Shaping a minibinder for a nucleotidyltransferase domain

Our starting design is an 89-residue minibinder that lays its strands and loops against a BT0168-group nucleotidyltransferase domain protein from Betaproteobacteria.

Target: MLLAELQAKREVIRTLAEQYGARNIRIFGSVSRDEEKPDSDVDFLVDFQRWPLIEKLFDLLHRRVEVIPVHELNRHISEQVLNEAIDL

Starting binder: MPEEILRKRLYRVRLYDKKDGELLGHPRSYLITEYEDGKYAVLVGPGRVKVSSLAEAMRLAEERARESANKYKPYEPDYVAEWELLEEQ

Predicted complex (target, then binder):
């Protein structure tokens, strides 16, 4: 289960995010719901996005990742995202 | 010998429904790498996909963004893509 694997790596992920100034990193989307497919993105929600965090997370996880700042969420789906988001 | 990287650009892509102007899904980010030999790579799916032009890299990114957007609404065939350069290295 990918969610459990990501939670097992949460300290590494948090350390990496803090190194690039990203705070309050969370997981949302199909992974947070245990519904991911092999080609699903790992969707991260942060209070602040930094280059090159997305590339570093890809290199760590070997999966396509998305890093979305909270303030850029689509307003029509933001409630769903915030309700399903899982803190790391 | 690995190919030499000329530059990397991180883009935000937003897809808007042509009929009502609403944002489809959430914005997506794509990293496009340009190599010194004129080739490109785009970070999609489980890895980097090497392509021979920027237009192909952008087409693949938009296809991925459209697939992601379809998960929130039934797919509409017409959209307008907005590309924003976030960072360049």
């Amino acid at each position: 289960m990918l969610l459990a694997e990501l939670q097992a790596k949460r300290e590494v992920i948090r350390t990496l995010a803090e190194q690039y100034g990203a705070r309050n990193i969370r997981i949302f989307g199909s992974v947070s719901r245990d519904e991911e497919k092999p080609d699903s993105d790992v969707d991260f929600l942060v209070d602040f996005q930094r280059w090159p965090l997305i590339e570093k997370l890809f290199d760590l996880l070997h999966r396509r990742v998305e890093v979305i700042p909270v303030h850029e969420l689509n307003r029509h789906i933001s409630e769903q995202v915030l309700n399903e988001a899982i803190d790391l | 010998m690995p190919e030499e990287i000329l530059r990397k650009r991180l883009y935000r892509v937003r897809l808007y429904d042509k009929k009502d102007g609403e944002l489809l899904g959430h914005p997506r980010s794509y990293l496009i790498t340009e190599y010194e030999d004129g080739k490109y790579a785009v970070l999609v799916g489980p890895g980097r996909v090497k392509v021979s032009s920027l237009a192909e890299a952008m087409r693949l990114a938009e296809e991925r963004a459209r697939e992601s957007a379809n998960k929130y609404k039934p797919y509409e065939p017409d959209y307008v893509a907005e590309w924003e350069l976030l960072e360049e290295q």

The binder's first strand meets target W51, E55 and E72. Its second strand makes backbone hydrogen bonds to target R64 and E66, while nearby loops reach target F58 and N74. Every structure and outcome here is computed, with effects judged by comparing predicted interfaces, and nothing is measured. Mutations are always in the binder, and each design is compared with the best so far, the template.

Problem: Does the design with R28F and Y72L gain or lose affinity?

Solution: It is predicted to lose affinity. Binder R28 forms salt bridges with target D41, D43 and E66, which phenylalanine cannot do, and binder Y72 rests on target I77. The new design has no reliable placement, so either loss could matter.

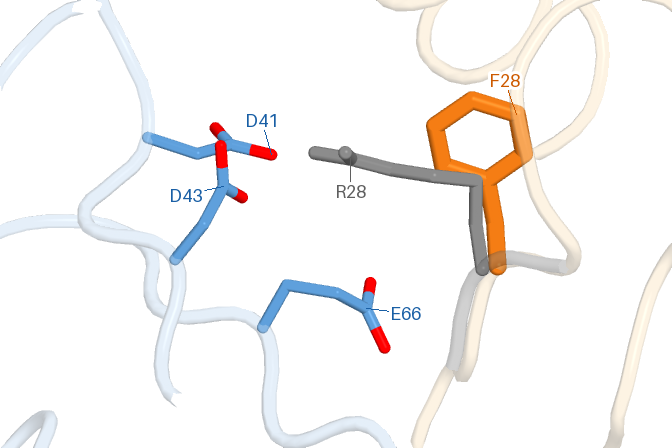
R28F beside target D41, D43 and E66, with the old side chain gray, the new one orange and target residues blue. Dashes in these pictures mark polar contacts in a single prediction; the description keeps to bonds found in a majority of the models.

Problem: Might K8H with V44I bind more poorly?

Solution: Yes, poorer binding is expected. Binder K8 lies against target W51 and pairs with E55, while binder V44 only grazes target R64. Histidine is shorter than lysine and mostly neutral, but the docking is too uncertain to reveal a cause.

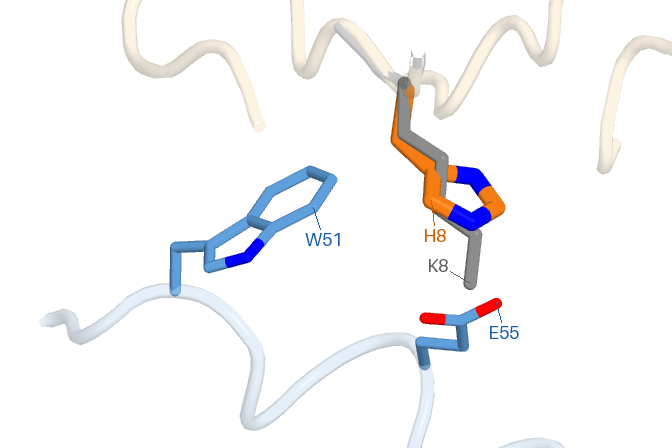
K8H laid onto the earlier pose, with target W51 and E55.

Problem: With E22Q and L43I, is binding tightened or loosened?

Solution: Tightened, by the look of the prediction. Binder position 22 gives up its hydrogen bond to target H76. On the third strand, I43 stays against target F58 but drops a backbone hydrogen bond to target R64. Isoleucine suits strands, though these contacts don't explain the gain. Both mutations enter the template.

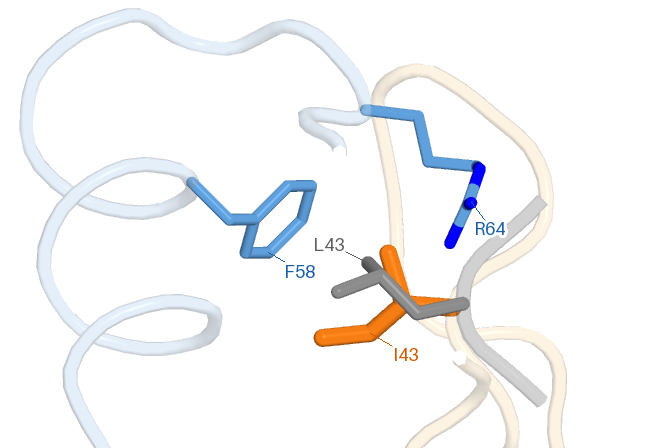
L43I with target F58 and R64.

Problem: How would you describe the impact of Y30P and Q89I?

Solution: Strongly negative, the prediction says. Binder Y30 leans on target R64 and binder Q89 on target W51, but the mutant finds no dependable position. Proline lacks a backbone NH and could distort the strand that hydrogen-bonds to the target, though Q89I may contribute.

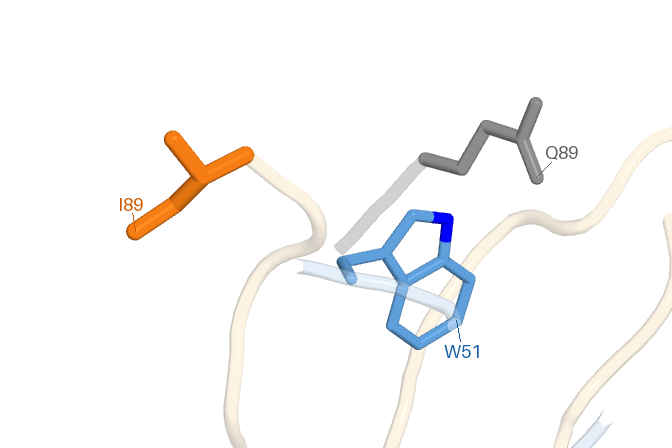
Q89I laid onto the earlier pose, with target W51.

Problem: If R12N and P27I were the only differences, would binding remain the same?

Solution: No, it is expected to decrease. Asparagine cannot recreate binder R12's salt bridge to target E72. Binder P27 only brushes target E66, I68 and E72, but may brace its loop. The modelled arrangement is too unsure to separate these ideas.

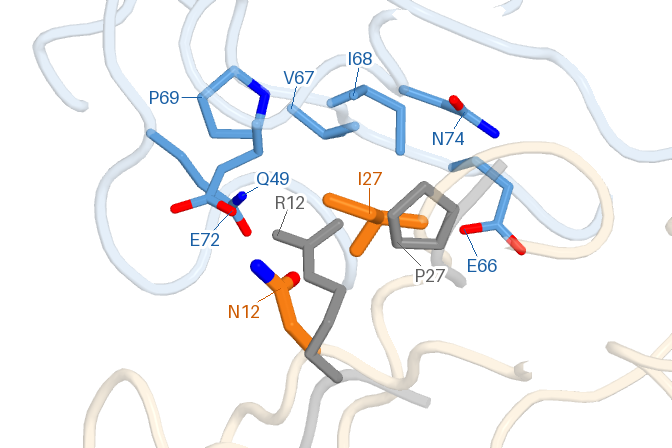
R12N and P27I with target Q49, E66, V67, I68, P69, E72 and N74.

Problem: Would L10I with L86V lose or gain affinity?

Solution: It gains predicted affinity. Binder I10 keeps leucine's contact with target W51, and V86 joins it where L86 had no lasting contact. Binder K8 also settles against target E55. Two strand-friendly, branched side chains plausibly cradle the tryptophan better, and both are carried forward.

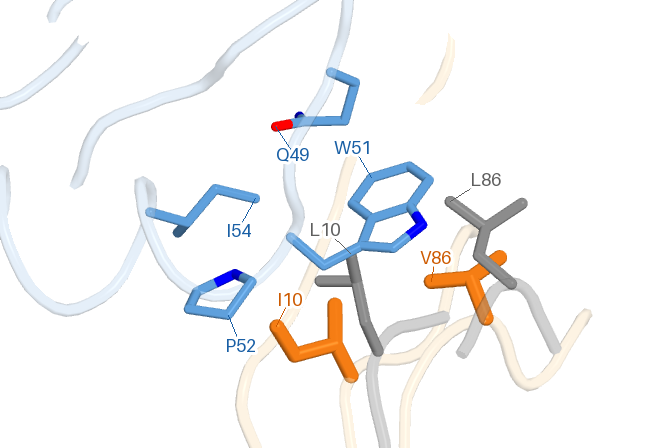
L10I and L86V with target Q49, W51, P52 and I54.

Problem: Should we expect poorer binding from K8V and G47E?

Solution: No, predicted binding is similar. Binder V8 loses the salt bridge to target E55, position 47 still only skims target F58, and binder H26 leaves target I77. That salt bridge seems dispensable here. The template stays.

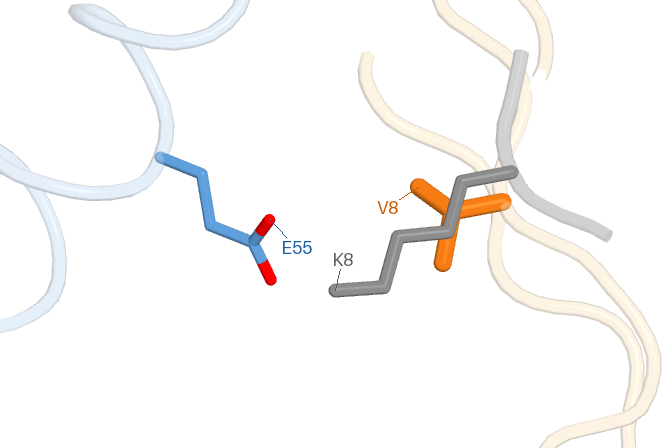
K8V with target E55.

Problem: Do L23V and Y30F tighten or loosen binding?

Solution: Seemingly neither, as modelled. Binder V23 loses its snug fit against target N74 but retains the backbone hydrogen bond. Binder F30 covers target R64 as tyrosine did, suggesting that the hydroxyl is optional. Neither is kept.

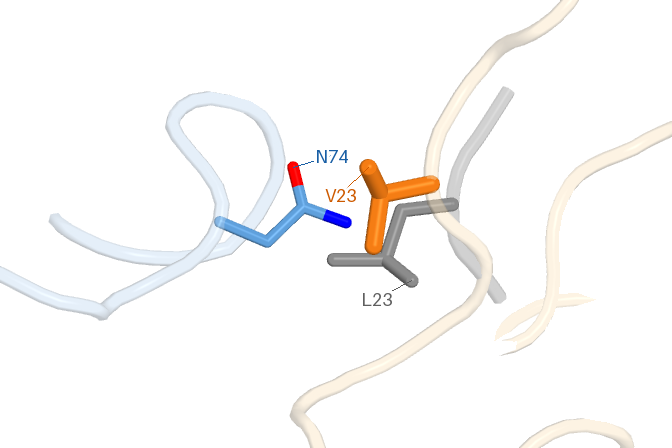
L23V with target N74.

Problem: What impact do R14G and H26N have?

Solution: Positive, going by the prediction. Binder G14 abandons a salt bridge to target E72. Binder N26 gives up histidine's contacts with target F28 and I77, keeps I68, and hydrogen-bonds to the backbone of target N74. Binder R28 gains a salt bridge to target E66, while binder R12 leaves target W51. The new polar contacts may outweigh the losses, and the pair joins the template.

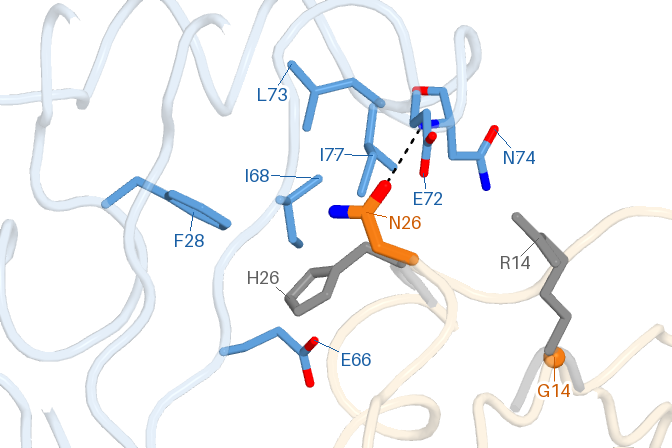
H26N and R14G with target F28, E66, I68, E72, L73, N74 and I77.

Problem: Would binding stay the same with G25S and G45N?

Solution: No, it is predicted to fall sharply. Binder S25 loses glycine's backbone hydrogen bond to target N74. Binder N45 hydrogen-bonds to target D39, S40, D41 and R64, yet binder R28 loses its bridge to target E66, and binder R64 its bond to the target's D39 backbone. Side chains may crowd these close approaches.

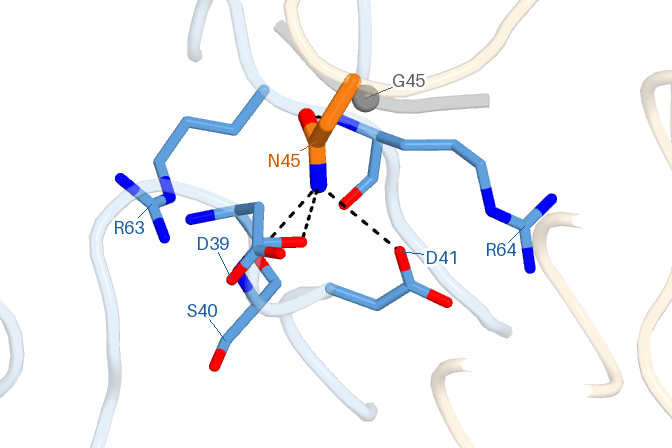
G45N with target D39, S40, D41, R63 and R64.

Problem: Is affinity lost or gained with I43K and R64L?

Solution: Much is lost, by prediction, and the binder's position becomes uncertain. Lysine puts a charge where binder I43 nestles against target F58 and R64. Leucine on the binder's helix cannot replace arginine's salt bridges to target D39 and D41. Either mismatch could be responsible.

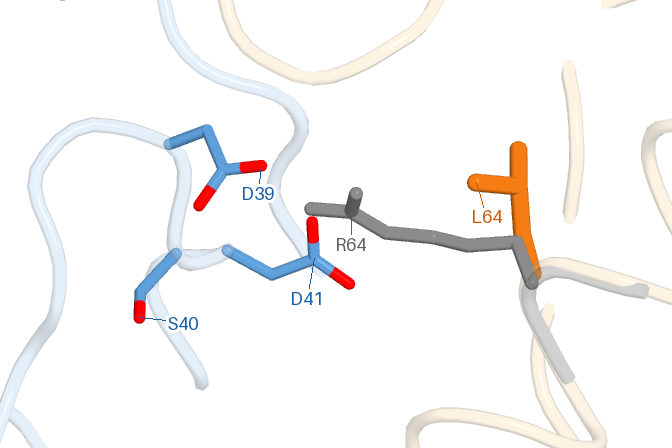
Binder R64L laid onto the earlier pose, with target D39, S40 and D41.

Problem: Might K8V with L31I bind more poorly?

Solution: Yes, far poorer binding is expected. Binder V8 hardly reaches target E55, and binder I31 touches target I54 as well as E55. Binder R48 loses target F58 and D59. K8V was tolerated earlier, so suspicion falls on L31I, although the template and partner mutation differed then.

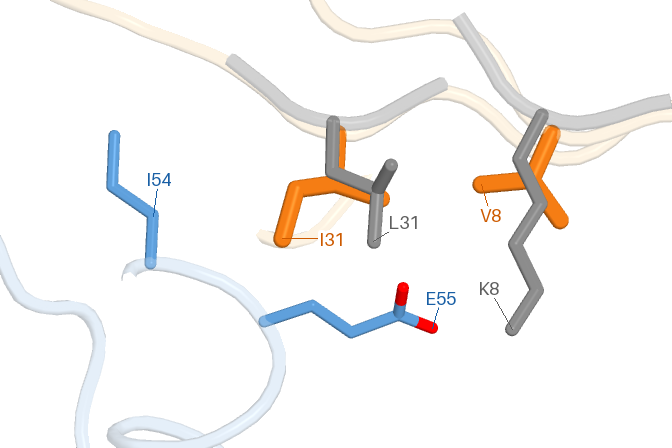
L31I and K8V with target I54 and E55.

Problem: With K8E and L24R, does binding tighten or loosen?

Solution: It loosens greatly in the prediction, with no trustworthy docking. Binder position 8 turns from a partner for target E55 into a like charge, so repulsion is plausible. Binder L24 only grazes target N74, and arginine's effect there is unclear.

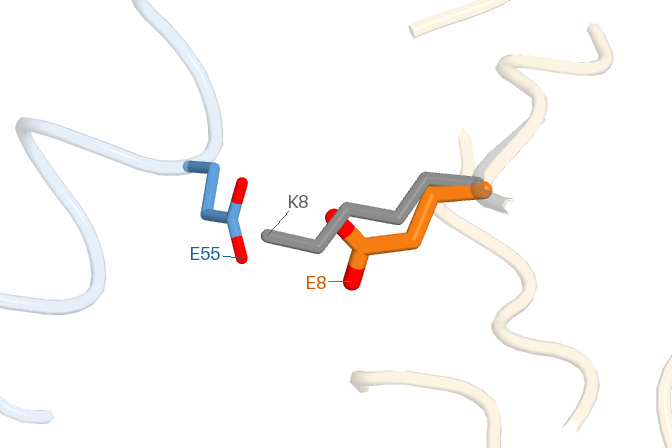
K8E laid onto the earlier pose, with target E55.

Problem: How do P46E and R48E affect binding?

Solution: Very negatively, the modelling suggests. Binder E48 forfeits arginine's salt bridges to target E55 and D59 and most of its contact with F58. Binder E46 sits against target P38 and D39, while binder I10, V86 and E87 slip off target W51. Added acids probably suit this acidic surface poorly.

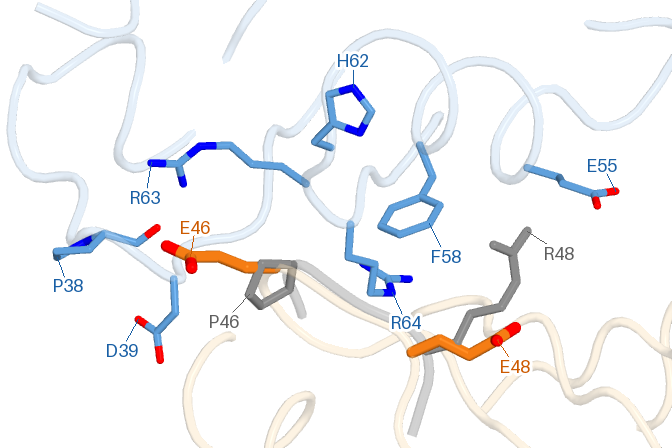
P46E and R48E with target P38, D39, E55, F58, H62, R63 and R64.

Problem: If only I10L and G45M changed, would binding hold steady?

Solution: No, a large decrease is predicted. Binder M45 meets target D39 but loses glycine's backbone pairing with target R64. Binder L10 only brushes target W51, which binder V86 leaves and Q89 takes up. Leucine served at position 10 in earlier templates, so bulk at 45 is the likelier, though unproven, cause.

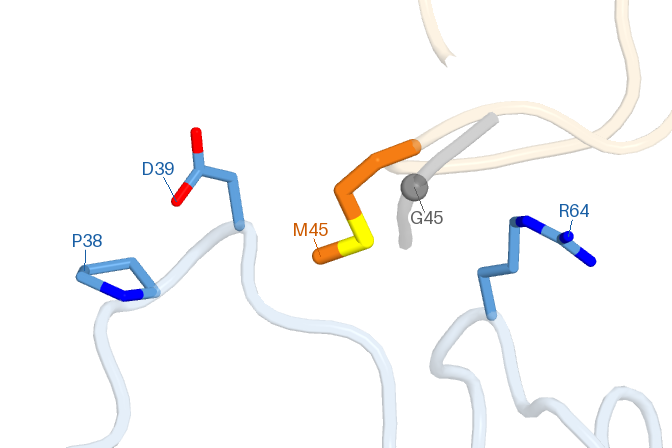
G45M with target P38, D39 and R64.

Problem: Does a design with Y30S and Y72W lose or gain affinity?

Solution: It loses a great deal of predicted affinity. Binder W72 reaches target F28 as well as I77, but binder S30 no longer covers target R64. Binder S29 and I43 also lose contacts with that arginine, while binder E67 and R64 gain them. The missing ring may unsettle this region, or the larger tryptophan may shift the binder.

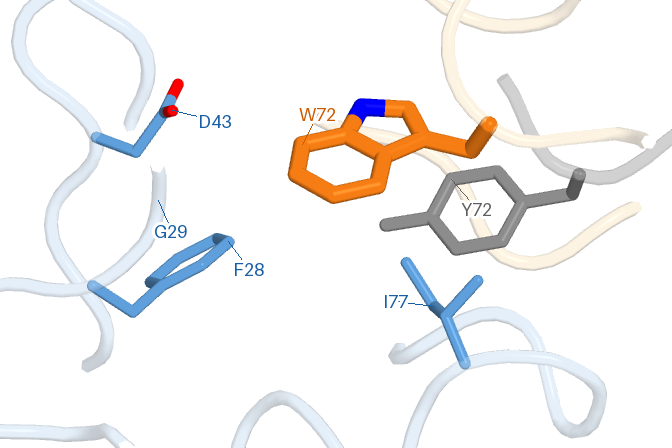
Y72W with target F28, G29, D43 and I77, the old binder laid onto the new pose.

Problem: Might K8E with K71G weaken binding?

Solution: Yes, it is expected to be much weaker. Binder E8 sits close to the like-charged target E55, and binder R48 lifts off target F58. Binder G71 loses a faint touch with target S30 and may destabilize its helix. Repulsion fits both K8E designs, though neither isolates it.

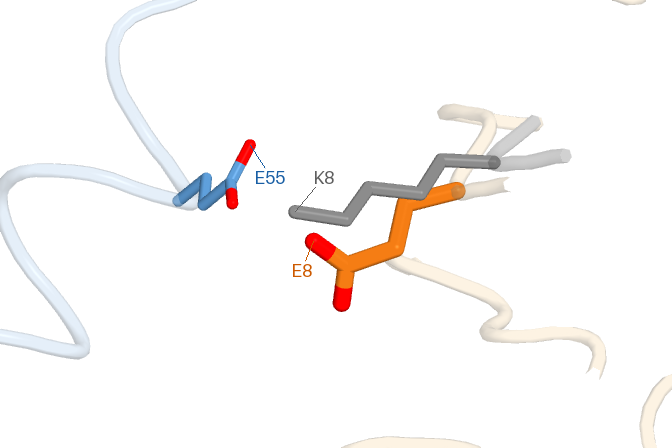
K8E with target E55.

The best design carries L10I, E22Q, R14G, H26N, L43I and L86V. It is predicted to bind far better than the start, with a confidently modelled interface.

Final binder: MPEEILRKRIYRVGLYDKKDGQLLGNPRSYLITEYEDGKYAVIVGPGRVKVSSLAEAMRLAEERARESANKYKPYEPDYVAEWELVEEQ

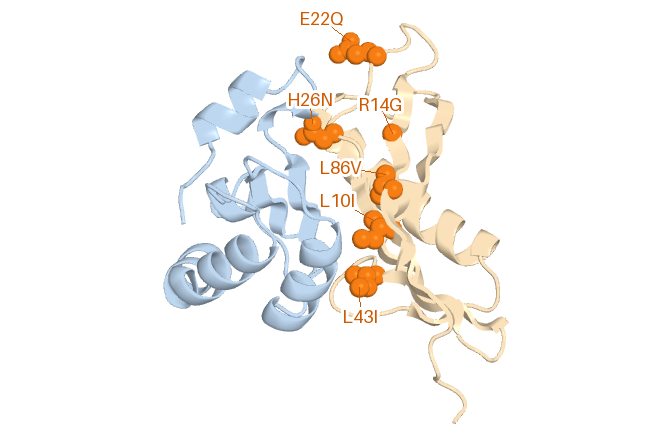
The final complex, with the target pale blue, the binder pale orange and the changed side chains as orange spheres.

So what does this target want? Mutations came in pairs, so single positions remain inferences, but the predictions favor arginines facing its acids: binder R28 at target D41, D43 and E66, binder R64 at target D39 and D41, binder R48 at target E55 and D59, and binder R12 at target E72.

They also favor branched hydrophobic residues at binder positions 10 and 86 for target W51, and at 43 for target F58. Binder position 30 suits an aromatic ring over target R64, and 26 a small polar side chain that can reach the backbone of target N74. Leucine at binder 31 and tyrosine at 72 are the safer choices.

Finally, the predictions favor preserving the backbone hydrogen bonds from binder G25, S29 and G45. Avoid side chains on those glycines, proline in the second strand, and acids at binder 8 or 48, beside target E55.